User: The target is a Pseudomonas DUF6911 family protein: MTVRVCQKILLGAWRKICQGEKVMLIGGFILDPEQGRLQIPIVKSPTEEDVENTIRRYACYDGIIALSIVPEPDCGPRELKVHMDSQIFFLMLSHNLECGDIDVKTISNKCAGAEMVDILGDRYPARSMTKDLNFICSCFKEFLRDGNVSESSLIIS

The starting nanobody, numbered sequentially like the target, is: AVQLQASGGGFVQPGGSLRLSCAASGFTVSTSFMNWFRQAPGKEREFVSEIRAKYGYTYYADSVKGRFTISRDNSKNTVYLQMNSLRAEDTATYYCAKLSFFFDVWDDYYYWGQGTQVTVSS

Computed backbone of the complex, before any changes:
């Protein structure tokens, strides 16, 4: 009995989208029961209104919305994404490290327990979850504005 | 930890049948996108079939449509690939895979099981 580590199958797709200076993209996909994975239209250099509209339009579906810096920075924050499953939200802030690894920060929901929940087929601590869509929008707007989300902003009490 | 155990490969004559199994642990098959891929010697790994999360909709590569059927047994947390009307070109190592959305939204990442050999020859 053996298990293989995850492999990236499609590398470098972002490089075809971005040909100049760093920009942000908002996009992702939803999971439709009959049609499968349906792409959320990519918006290059979104406004706060674009971010708000994207999140509020698609948050009722299962799927992922991501706000990404493209091309990917050498170090530091690169992407904020929300996994949406049955209107439960799992928010991930990804950082590139100097060694080439990725570090991830999540929500710290002090009211949630230590149990694991299944979000889009992967398991995560319940304390990393929220049902508060306004909180998600606020984090995405902060990332759009600052290129980061502060640790204090990721705490839900 | 995510674990995938594929089995059921073997030697079969053209026109024969085989059923592959993929026992899963560390995650729930019914809420995951589960795939079969295959790789013939000297070729790239290619998509064969997918059974999708929750409602269980299925997809097939054109080369296997009508001959192969992906299914799952949620009580056993197991995925199957029923392969009928086998041809020499179906000879490959077959891999069970779980799609993960943890790493990146722009690319697909998979957890892989060990491959099982299917050989179709006269």
């Amino acid at each position: 009995m053996t298990v293989r580590v995850c492999q990236k199958i499609l590398l470098g797709a972002w490089r075809k989208i971005c040909q100049g200076e760093k920009v942000m993209l908002i996009g992702g996909f939803i999971l439709d029961p009959e049609q499968g994975r349906l792409q959320i239209p990519i918006v290059k250099s979104p406004t706060e209104e674009d971010v708000e509209n994207t999140i509020r339009r698609y948050a009722c579906y299962d799927g992922i919305i991501a706000l990404s810096i493209v091309p990917e920075p050498d170090c530091g924050p690169r992407e904020l994404k929300v996994h949406m499953d049955s209107q439960i939200f799992f928010l991930m802030l990804s950082h590139n490290l100097e060694c080439g690894d990725i570090d991830v920060k999540t929500i710290s929901n002090k009211c949630a327990g230590a149990e694991m929940v299944d979000i889009l087929g992967d398991r995560y601590p319940a304390r990393s979850m929220t049902k508060d869509l306004n909180f998600i929008c606020s984090c995405f707007k902060e990332f759009l504005r600052d290129g980061n989300v502060s640790e204090s902003s990721l705490i839900i009490s | 930890a995510v674990q995938l155990q594929a089995s059921g490969g073997g030697f079969v004559q053209p026109g024969g049948s085989l059923r592959l199994s993929c026992a899963a642990s560390g995650f729930t098959v019914s809420t995951s996108f589960m795939n079969w891929f295959r790789q013939a010697p000297g070729k790239e790994r290619e998509f064969v079939s997918e059974i999708r999360a929750k409602y269980g909709y299925t997809y097939y590569a054109d080369s296997v449509k009508g001959r192969f059927t992906i299914s799952r047994d949620n009580s056993k947390n197991t995925v199957y690939l029923q392969m009928n009307s086998l041809r020499a070109e179906d000879t490959a190592t077959y891999y069970c895979a779980k799609l993960s959305f943890f790493f990146d939204v722009w690319d697909d990442y998979y957890y892989w099981g060990q491959g099982t050999q299917v050989t179709v020859s006269s």

Advisor: All structures and binding outcomes here are predicted rather than measured.

User: The first variant combines Tyr55Thr in CDR2 and Phe101Glu in CDR3. Tyr55 rests on target Pro33, and Phe101 on target Phe29, Ile64 and Leu120. How is the bound state affected?

Advisor: It is predicted to be greatly destabilised. No reliable pose emerges, plausibly because glutamate brings a charge into a hydrophobic patch, though either substitution could contribute. The start remains the reference, the best design so far, on which each variant is built.

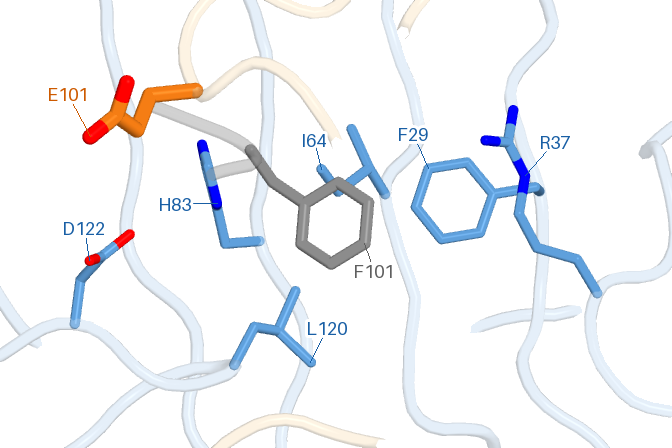
Phe101Glu near target Phe29, Ile64 and Leu120, with the old side chain gray, the new one orange and target residues blue. The close-ups each come from a single predicted structure, whose polar contacts are dashed; a bond that most other predictions lack is treated as absent in the text.

User: Arg52 in CDR2 lies against target Gly36, and Leu99 in CDR3 grazes target Arg37. Do Arg52Lys and Leu99Arg give the target a stronger partner?

Advisor: No, a much weaker one is predicted, with no dependable placement. Lysine lacks arginine's broad guanidinium group, and the new Arg99 may repel target Arg37.

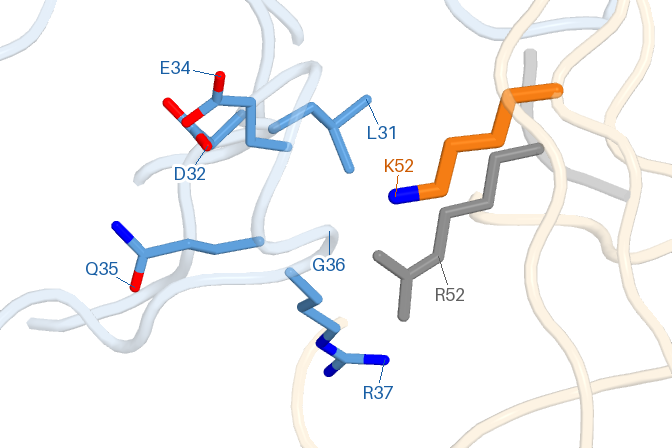
Arg52Lys beside target Leu31, Gly36 and Arg37.

User: Tyr55 contacts target Pro33, and Tyr110 in CDR3 contacts target Ile9. In what direction would Tyr55Phe with Tyr110Ile move binding?

Advisor: Downward, in the prediction. Phe55 holds no consistent contact, and Ile110 only brushes target Val5 and Gln7. The binder's Phe101 also loses target Leu120, so thinner packing is a likely cause.

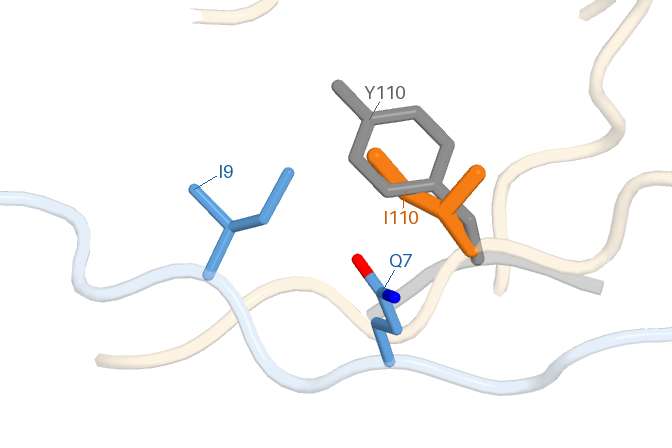
Tyr110Ile with target Gln7 and Ile9.

User: In CDR3, Trp106 touches target Trp14, Gly27, Ile42 and Ser68 and hydrogen-bonds to Ser68 and Glu79, while Tyr109 leans on target Lys8. What is expected of Trp106Met with Tyr109Trp?

Advisor: Probably greatly diminished binding. The complex cannot be modelled with confidence. Flexible methionine may replace a broad ring poorly, or the larger Trp109 may not fit.

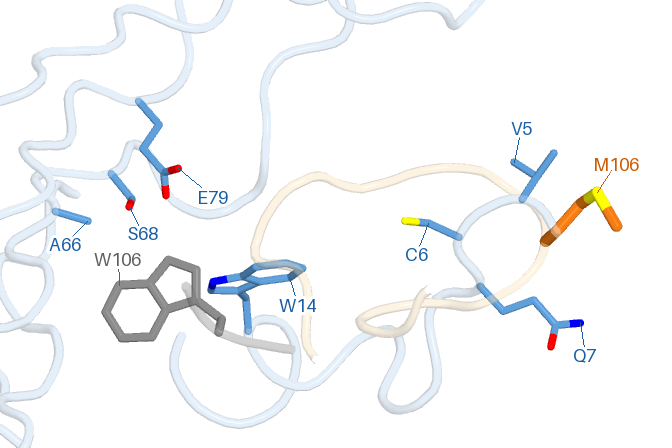
Trp106Met, laid onto the earlier design's pose, near target Trp14, Ser68 and Glu79.

User: In CDR1, Gly26 skims target Arg123, and Phe33 sits against target Leu31. Following Gly26Gln and Phe33Ile, how does the binder compare with the reference?

Advisor: It is predicted to bind better and becomes the reference. Gln26 has no lasting contact, and Ile33 lightly touches target Leu31, Leu120 and Gly121, which hardly explains the gain. Binder Asp104 no longer lies close to target Glu79, so reduced repulsion may help indirectly.

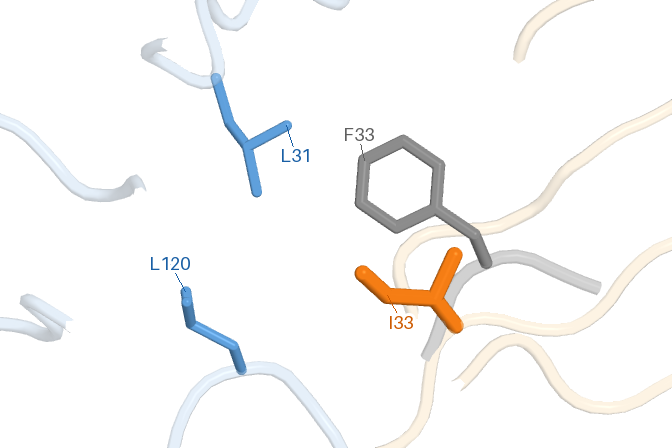
Phe33Ile with target Leu31 and Leu120.

User: Phe101 now nestles among target Phe29, Arg37, Ile64 and Leu120, its backbone hydrogen-bonded to Lys81 and Asp122. Does Phe101Pro hurt binding?

Advisor: Yes, predicted binding suffers severely, and no credible pose remains. Proline removes the aromatic ring and the backbone NH while constraining the loop, so it probably disrupts packing and hydrogen bonding together.

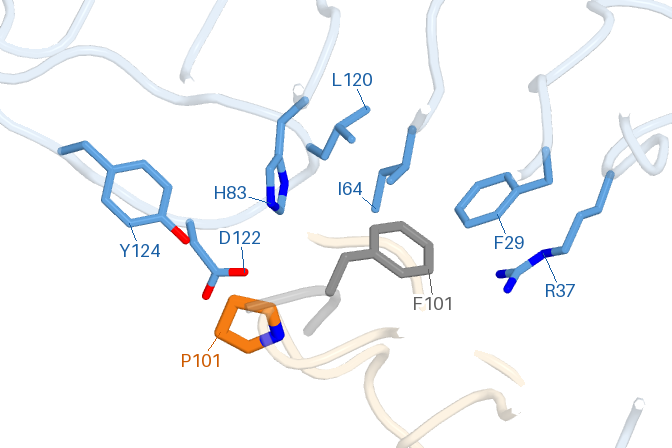
Phe101Pro among target Phe29, Ile64, Leu120 and Asp122.

User: Asp108 in CDR3 forms a salt bridge with target Arg37. How would you characterise the impact of Asp108Tyr on the bound state?

Advisor: The modelled bound state is destabilised. Tyr108 lies against target Arg4, Gln7 and Lys8 and hydrogen-bonds to the Arg4 backbone. Binder Glu50 and Arg52 gain salt bridges to target Arg37 and Asp62, respectively, but the original charge pair seems to be worth more than these replacements.

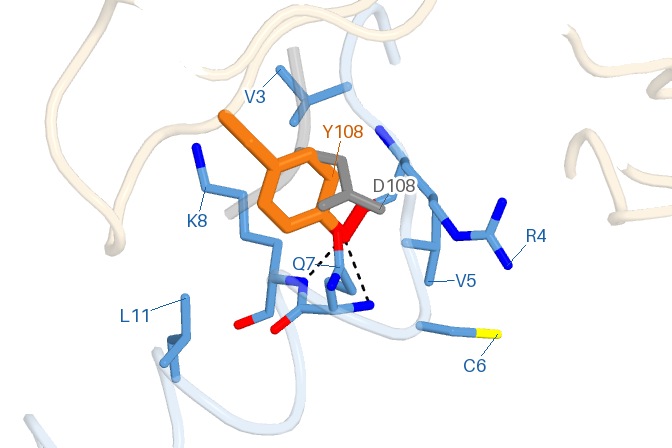
Asp108Tyr alongside target Arg4, Gln7 and Lys8.

User: In CDR3, Phe103 just reaches target Arg78 and Lys81, while Trp106 now contacts target Leu11 and Gly27 and hydrogen-bonds to Glu79. Do Phe103Gly and Trp106Phe make a stronger partner?

Advisor: Yes, a stronger one is predicted, and both carry forward. The Gly103 backbone hydrogen-bonds to target Lys81 in place of binder Phe102, and Phe106 settles against target Trp14, Gly28 and Phe29. Glycine's flexibility and the smaller ring may let the loop seat better, though their contributions cannot be separated.

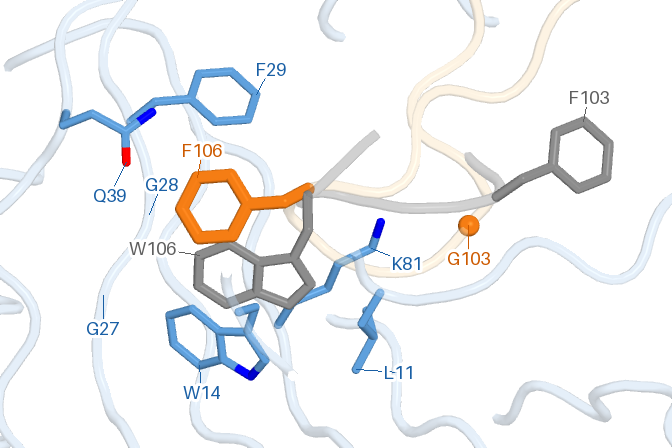
Trp106Phe and Phe103Gly with target Trp14, Gly28, Phe29 and Lys81.

User: Asp104 in CDR3 now pairs with target Arg78 but sits near the acidic Glu72 and Glu79. Which way, if any, would Asp104Tyr move binding?

Advisor: Upward, by prediction, making this the new reference. Tyr104 fits against target Arg78, Glu79, Ser94 and Ile102 and hydrogen-bonds to Asn96. A neutral ring probably relieves repulsion while covering more surface, outweighing the lost salt bridge. Binder Tyr59 also gains contact with target Pro33 and Gln35.

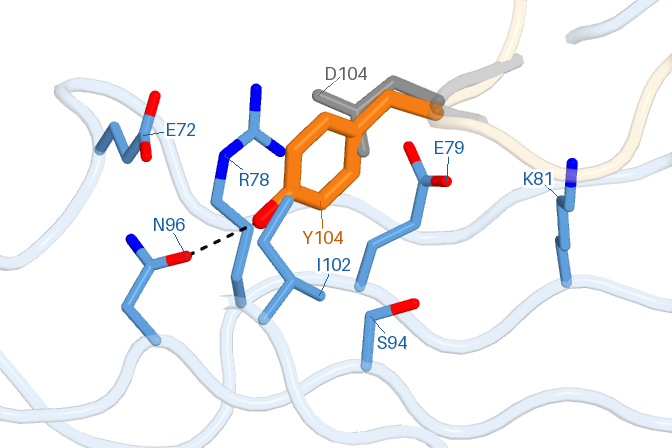
Asp104Tyr among target Glu72, Arg78, Glu79, Asn96 and Ile102.

User: Arg52 now touches target Leu31 and forms salt bridges with Asp62 and Asp85, while Tyr104 covers the patch around target Ile102. What is the expected outcome of Arg52Tyr with Tyr104Ser?

Advisor: Probably diminished binding, in a shifted pose. Tyr52 keeps only target Leu31, and Ser104 hydrogen-bonds to target Glu79. Losing the salt bridges, the ring's packing at 104, or both could account for it.

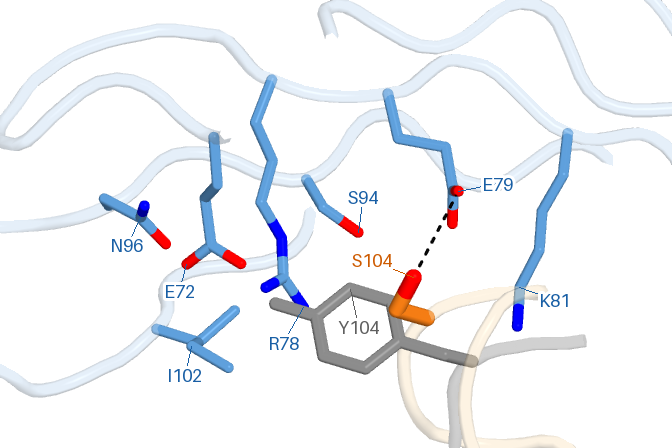
Tyr104Ser near target Arg78, Glu79 and Ile102.

User: Phe101 occupies the target's Phe29, Arg37, Ile64 and Leu120 patch, and Phe106 meets target Gly28 and Phe29. After Phe101Tyr and Phe106Asn, how does the binder compare?

Advisor: It is computed to bind worse than the reference. Tyr101 keeps most of the packing but loses target Arg37 and the backbone bond to Asp122, while Asn106 finds no stable partner. Binder Arg52 also loses its salt bridges. Added polarity may suit these nonpolar contacts poorly.

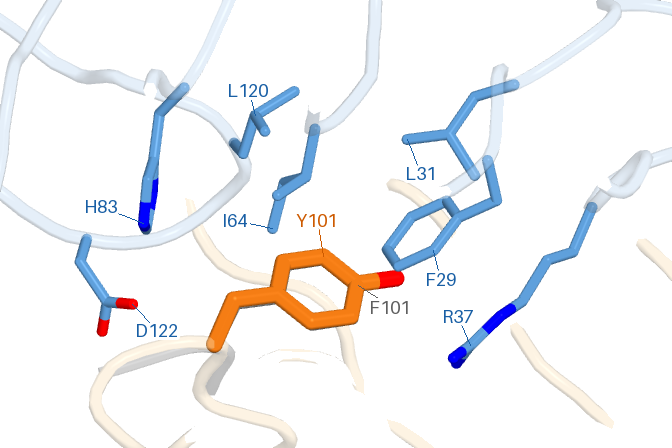
Phe101Tyr with target Phe29, Arg37, Ile64 and Leu120.

User: Ile33 and Phe101 both touch target Leu120, with Phe101 also reaching target Phe29, Arg37 and Ile64. Does Ile33Ser with Phe101Val hurt binding?

Advisor: Yes, heavily, according to the prediction, which yields no trustworthy pose. Both side chains shrink, probably leaving the hydrophobic surface around target Leu120 poorly covered.

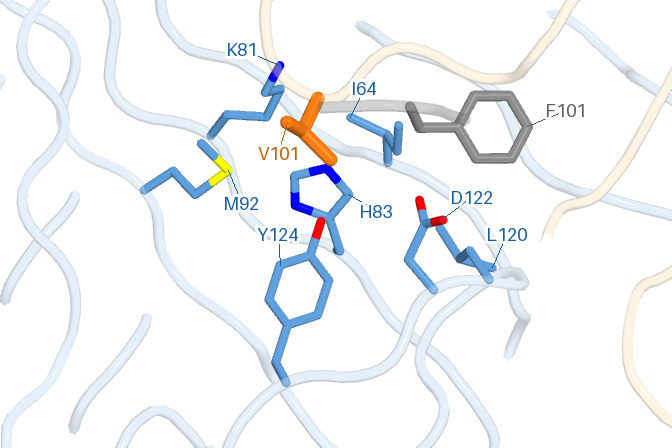
Phe101Val near target Ile64, His83 and Leu120.

User: Arg52 bridges target Asp62 and Asp85, and Phe101 lies against target Phe29 and Ile64. Would Arg52Lys with Phe101Leu change the stability of the bound state?

Advisor: It is predicted to be strongly destabilised, with no convincing arrangement of the complex. Charge and hydrophobicity are preserved, which suggests that shape matters at one or both positions: a forked guanidinium at 52, a flat ring at 101.

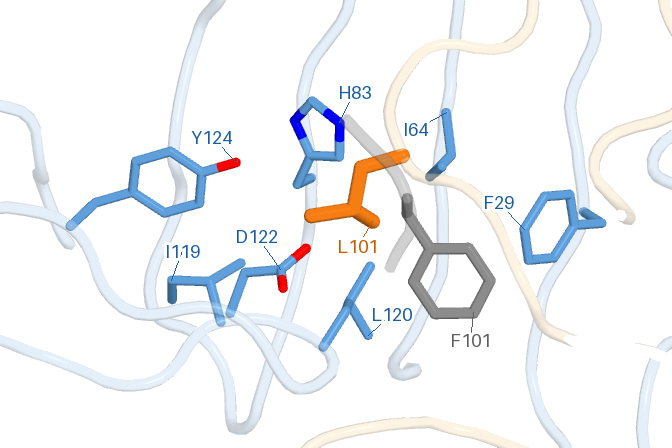
Phe101Leu beside target Phe29, Ile64 and Leu120.

User: Does Phe101Asn alone, replacing the ring against target Phe29, Arg37, Ile64 and Leu120, give a stronger partner?

Advisor: No, a far weaker one is expected. The pose shifts, and Asn101 hydrogen-bonds to target Asp122 and Tyr124 and, through its backbone, to Lys81 and His83. Binder Lys98 and Ser100 lose their hydrogen bonds to target Gly121 and Asp122. The new polar bonds apparently cannot repay the lost hydrophobic packing.

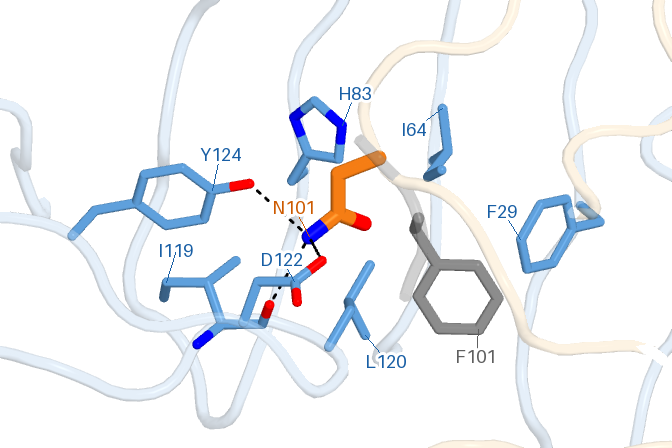
Phe101Asn with target His83, Asp122 and Tyr124.

User: Tyr57 in CDR2 rests on target Pro33, and Tyr104 on target Arg78, Glu79, Ser94 and Ile102. Where would Tyr57Thr with Tyr104Ser move binding?

Advisor: Sharply downward in the prediction, leaving the pose uncertain. Small hydroxyl side chains probably cannot span the surfaces these rings cover, so two separate parts of the interface may loosen at once.

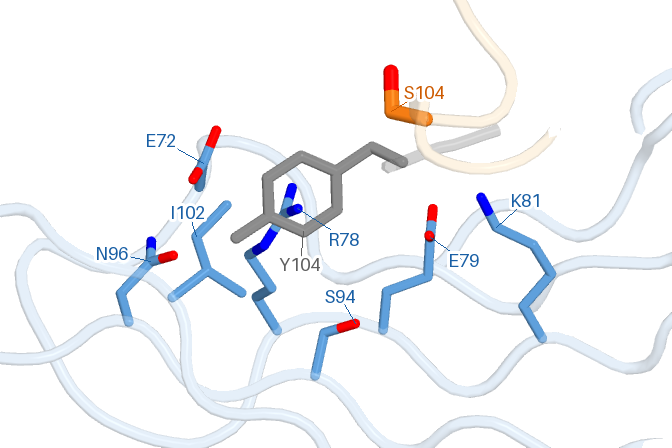
Tyr104Ser beside target Glu79, Ser94, Asn96 and Ile102.

User: Arg52 pairs with target Asp62 and Asp85, while Phe102 in CDR3 only grazes target Lys81, Met92 and Tyr124. What is expected from Arg52His with Phe102Tyr?

Advisor: Probably much weaker binding. The binder repositions, with His52 against target Gly36 and Tyr102 against target Val104, and binder Tyr59 loses its hold on target Asp32 and Pro33. Histidine, shorter and mostly neutral, is likely a poor partner for the aspartates, although Tyr102 may share responsibility.

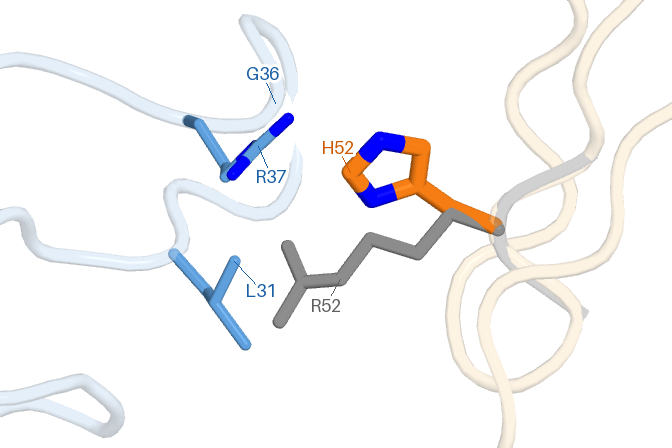
Arg52His, with the old binder laid onto the new pose, near target Leu31, Gly36 and Arg37.

User: Phe101 covers the patch around target Ile64, and Tyr104 the one around target Ile102, bonding to Asn96. Does Phe101Tyr with Tyr104Val hurt binding?

Advisor: Yes, the predicted loss is large, and no pose is reliable. Valine lacks tyrosine's reach and hydroxyl at 104, while an added hydroxyl at 101 may be costly to bury.

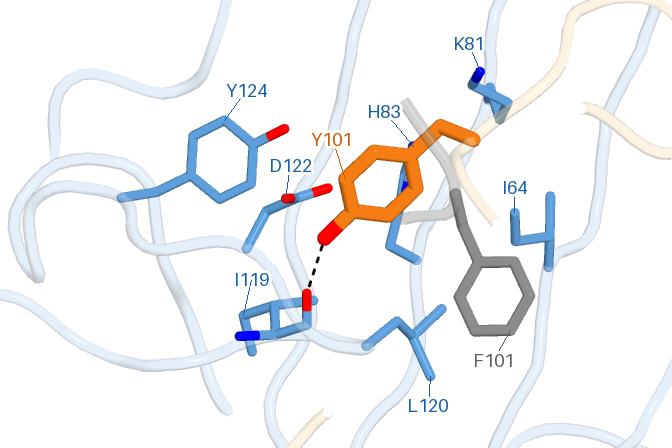
Phe101Tyr near target Ile64, His83, Leu120 and Asp122.

User: Which design is best overall?

Advisor: The one carrying Gly26Gln, Phe33Ile, Phe103Gly, Asp104Tyr and Trp106Phe, which is predicted to bind far better than the start: AVQLQASGGGFVQPGGSLRLSCAASQFTVSTSIMNWFRQAPGKEREFVSEIRAKYGYTYYADSVKGRFTISRDNSKNTVYLQMNSLRAEDTATYYCAKLSFFGYVFDDYYYWGQGTQVTVSS

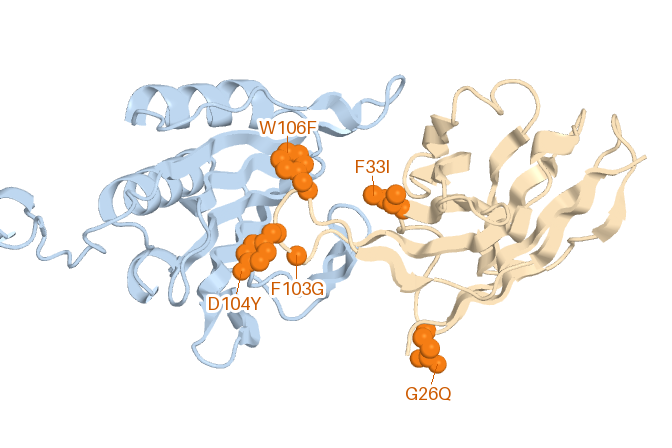
The final complex, with the target pale blue, the binder pale orange and side chains that differ from the start as orange spheres.

User: What does this target want from a binder?

Advisor: The predictions favour an aromatic CDR3 flanked by charge pairs. Phe101 is central, covering target Phe29, Ile64 and Leu120, and every variant replacing it fares worse. Position 104 favours tyrosine over aspartate beside target Glu79 and Ile102. Gly103, bonding to target Lys81, and Phe106, against target Gly28 and Phe29, are favoured as a pair. Likewise, Ile33 against target Leu120 is supported only together with Gln26.

Around this core, the modelled interface uses binder Arg52 for target Asp62 and Asp85, Lys54 for target Asp85, Lys98 for target Asp122, and Asp108 for target Arg37. Binder Tyr57 and Tyr59 hold the target loop around Pro33.

The predictions argue most clearly against proline or a small polar residue at 101, and against trading the acid at 108 for tyrosine. Replacing Arg52, shrinking Tyr57 or Tyr104, and removing the ring at 106 also look unfavourable, although that evidence comes only from paired substitutions.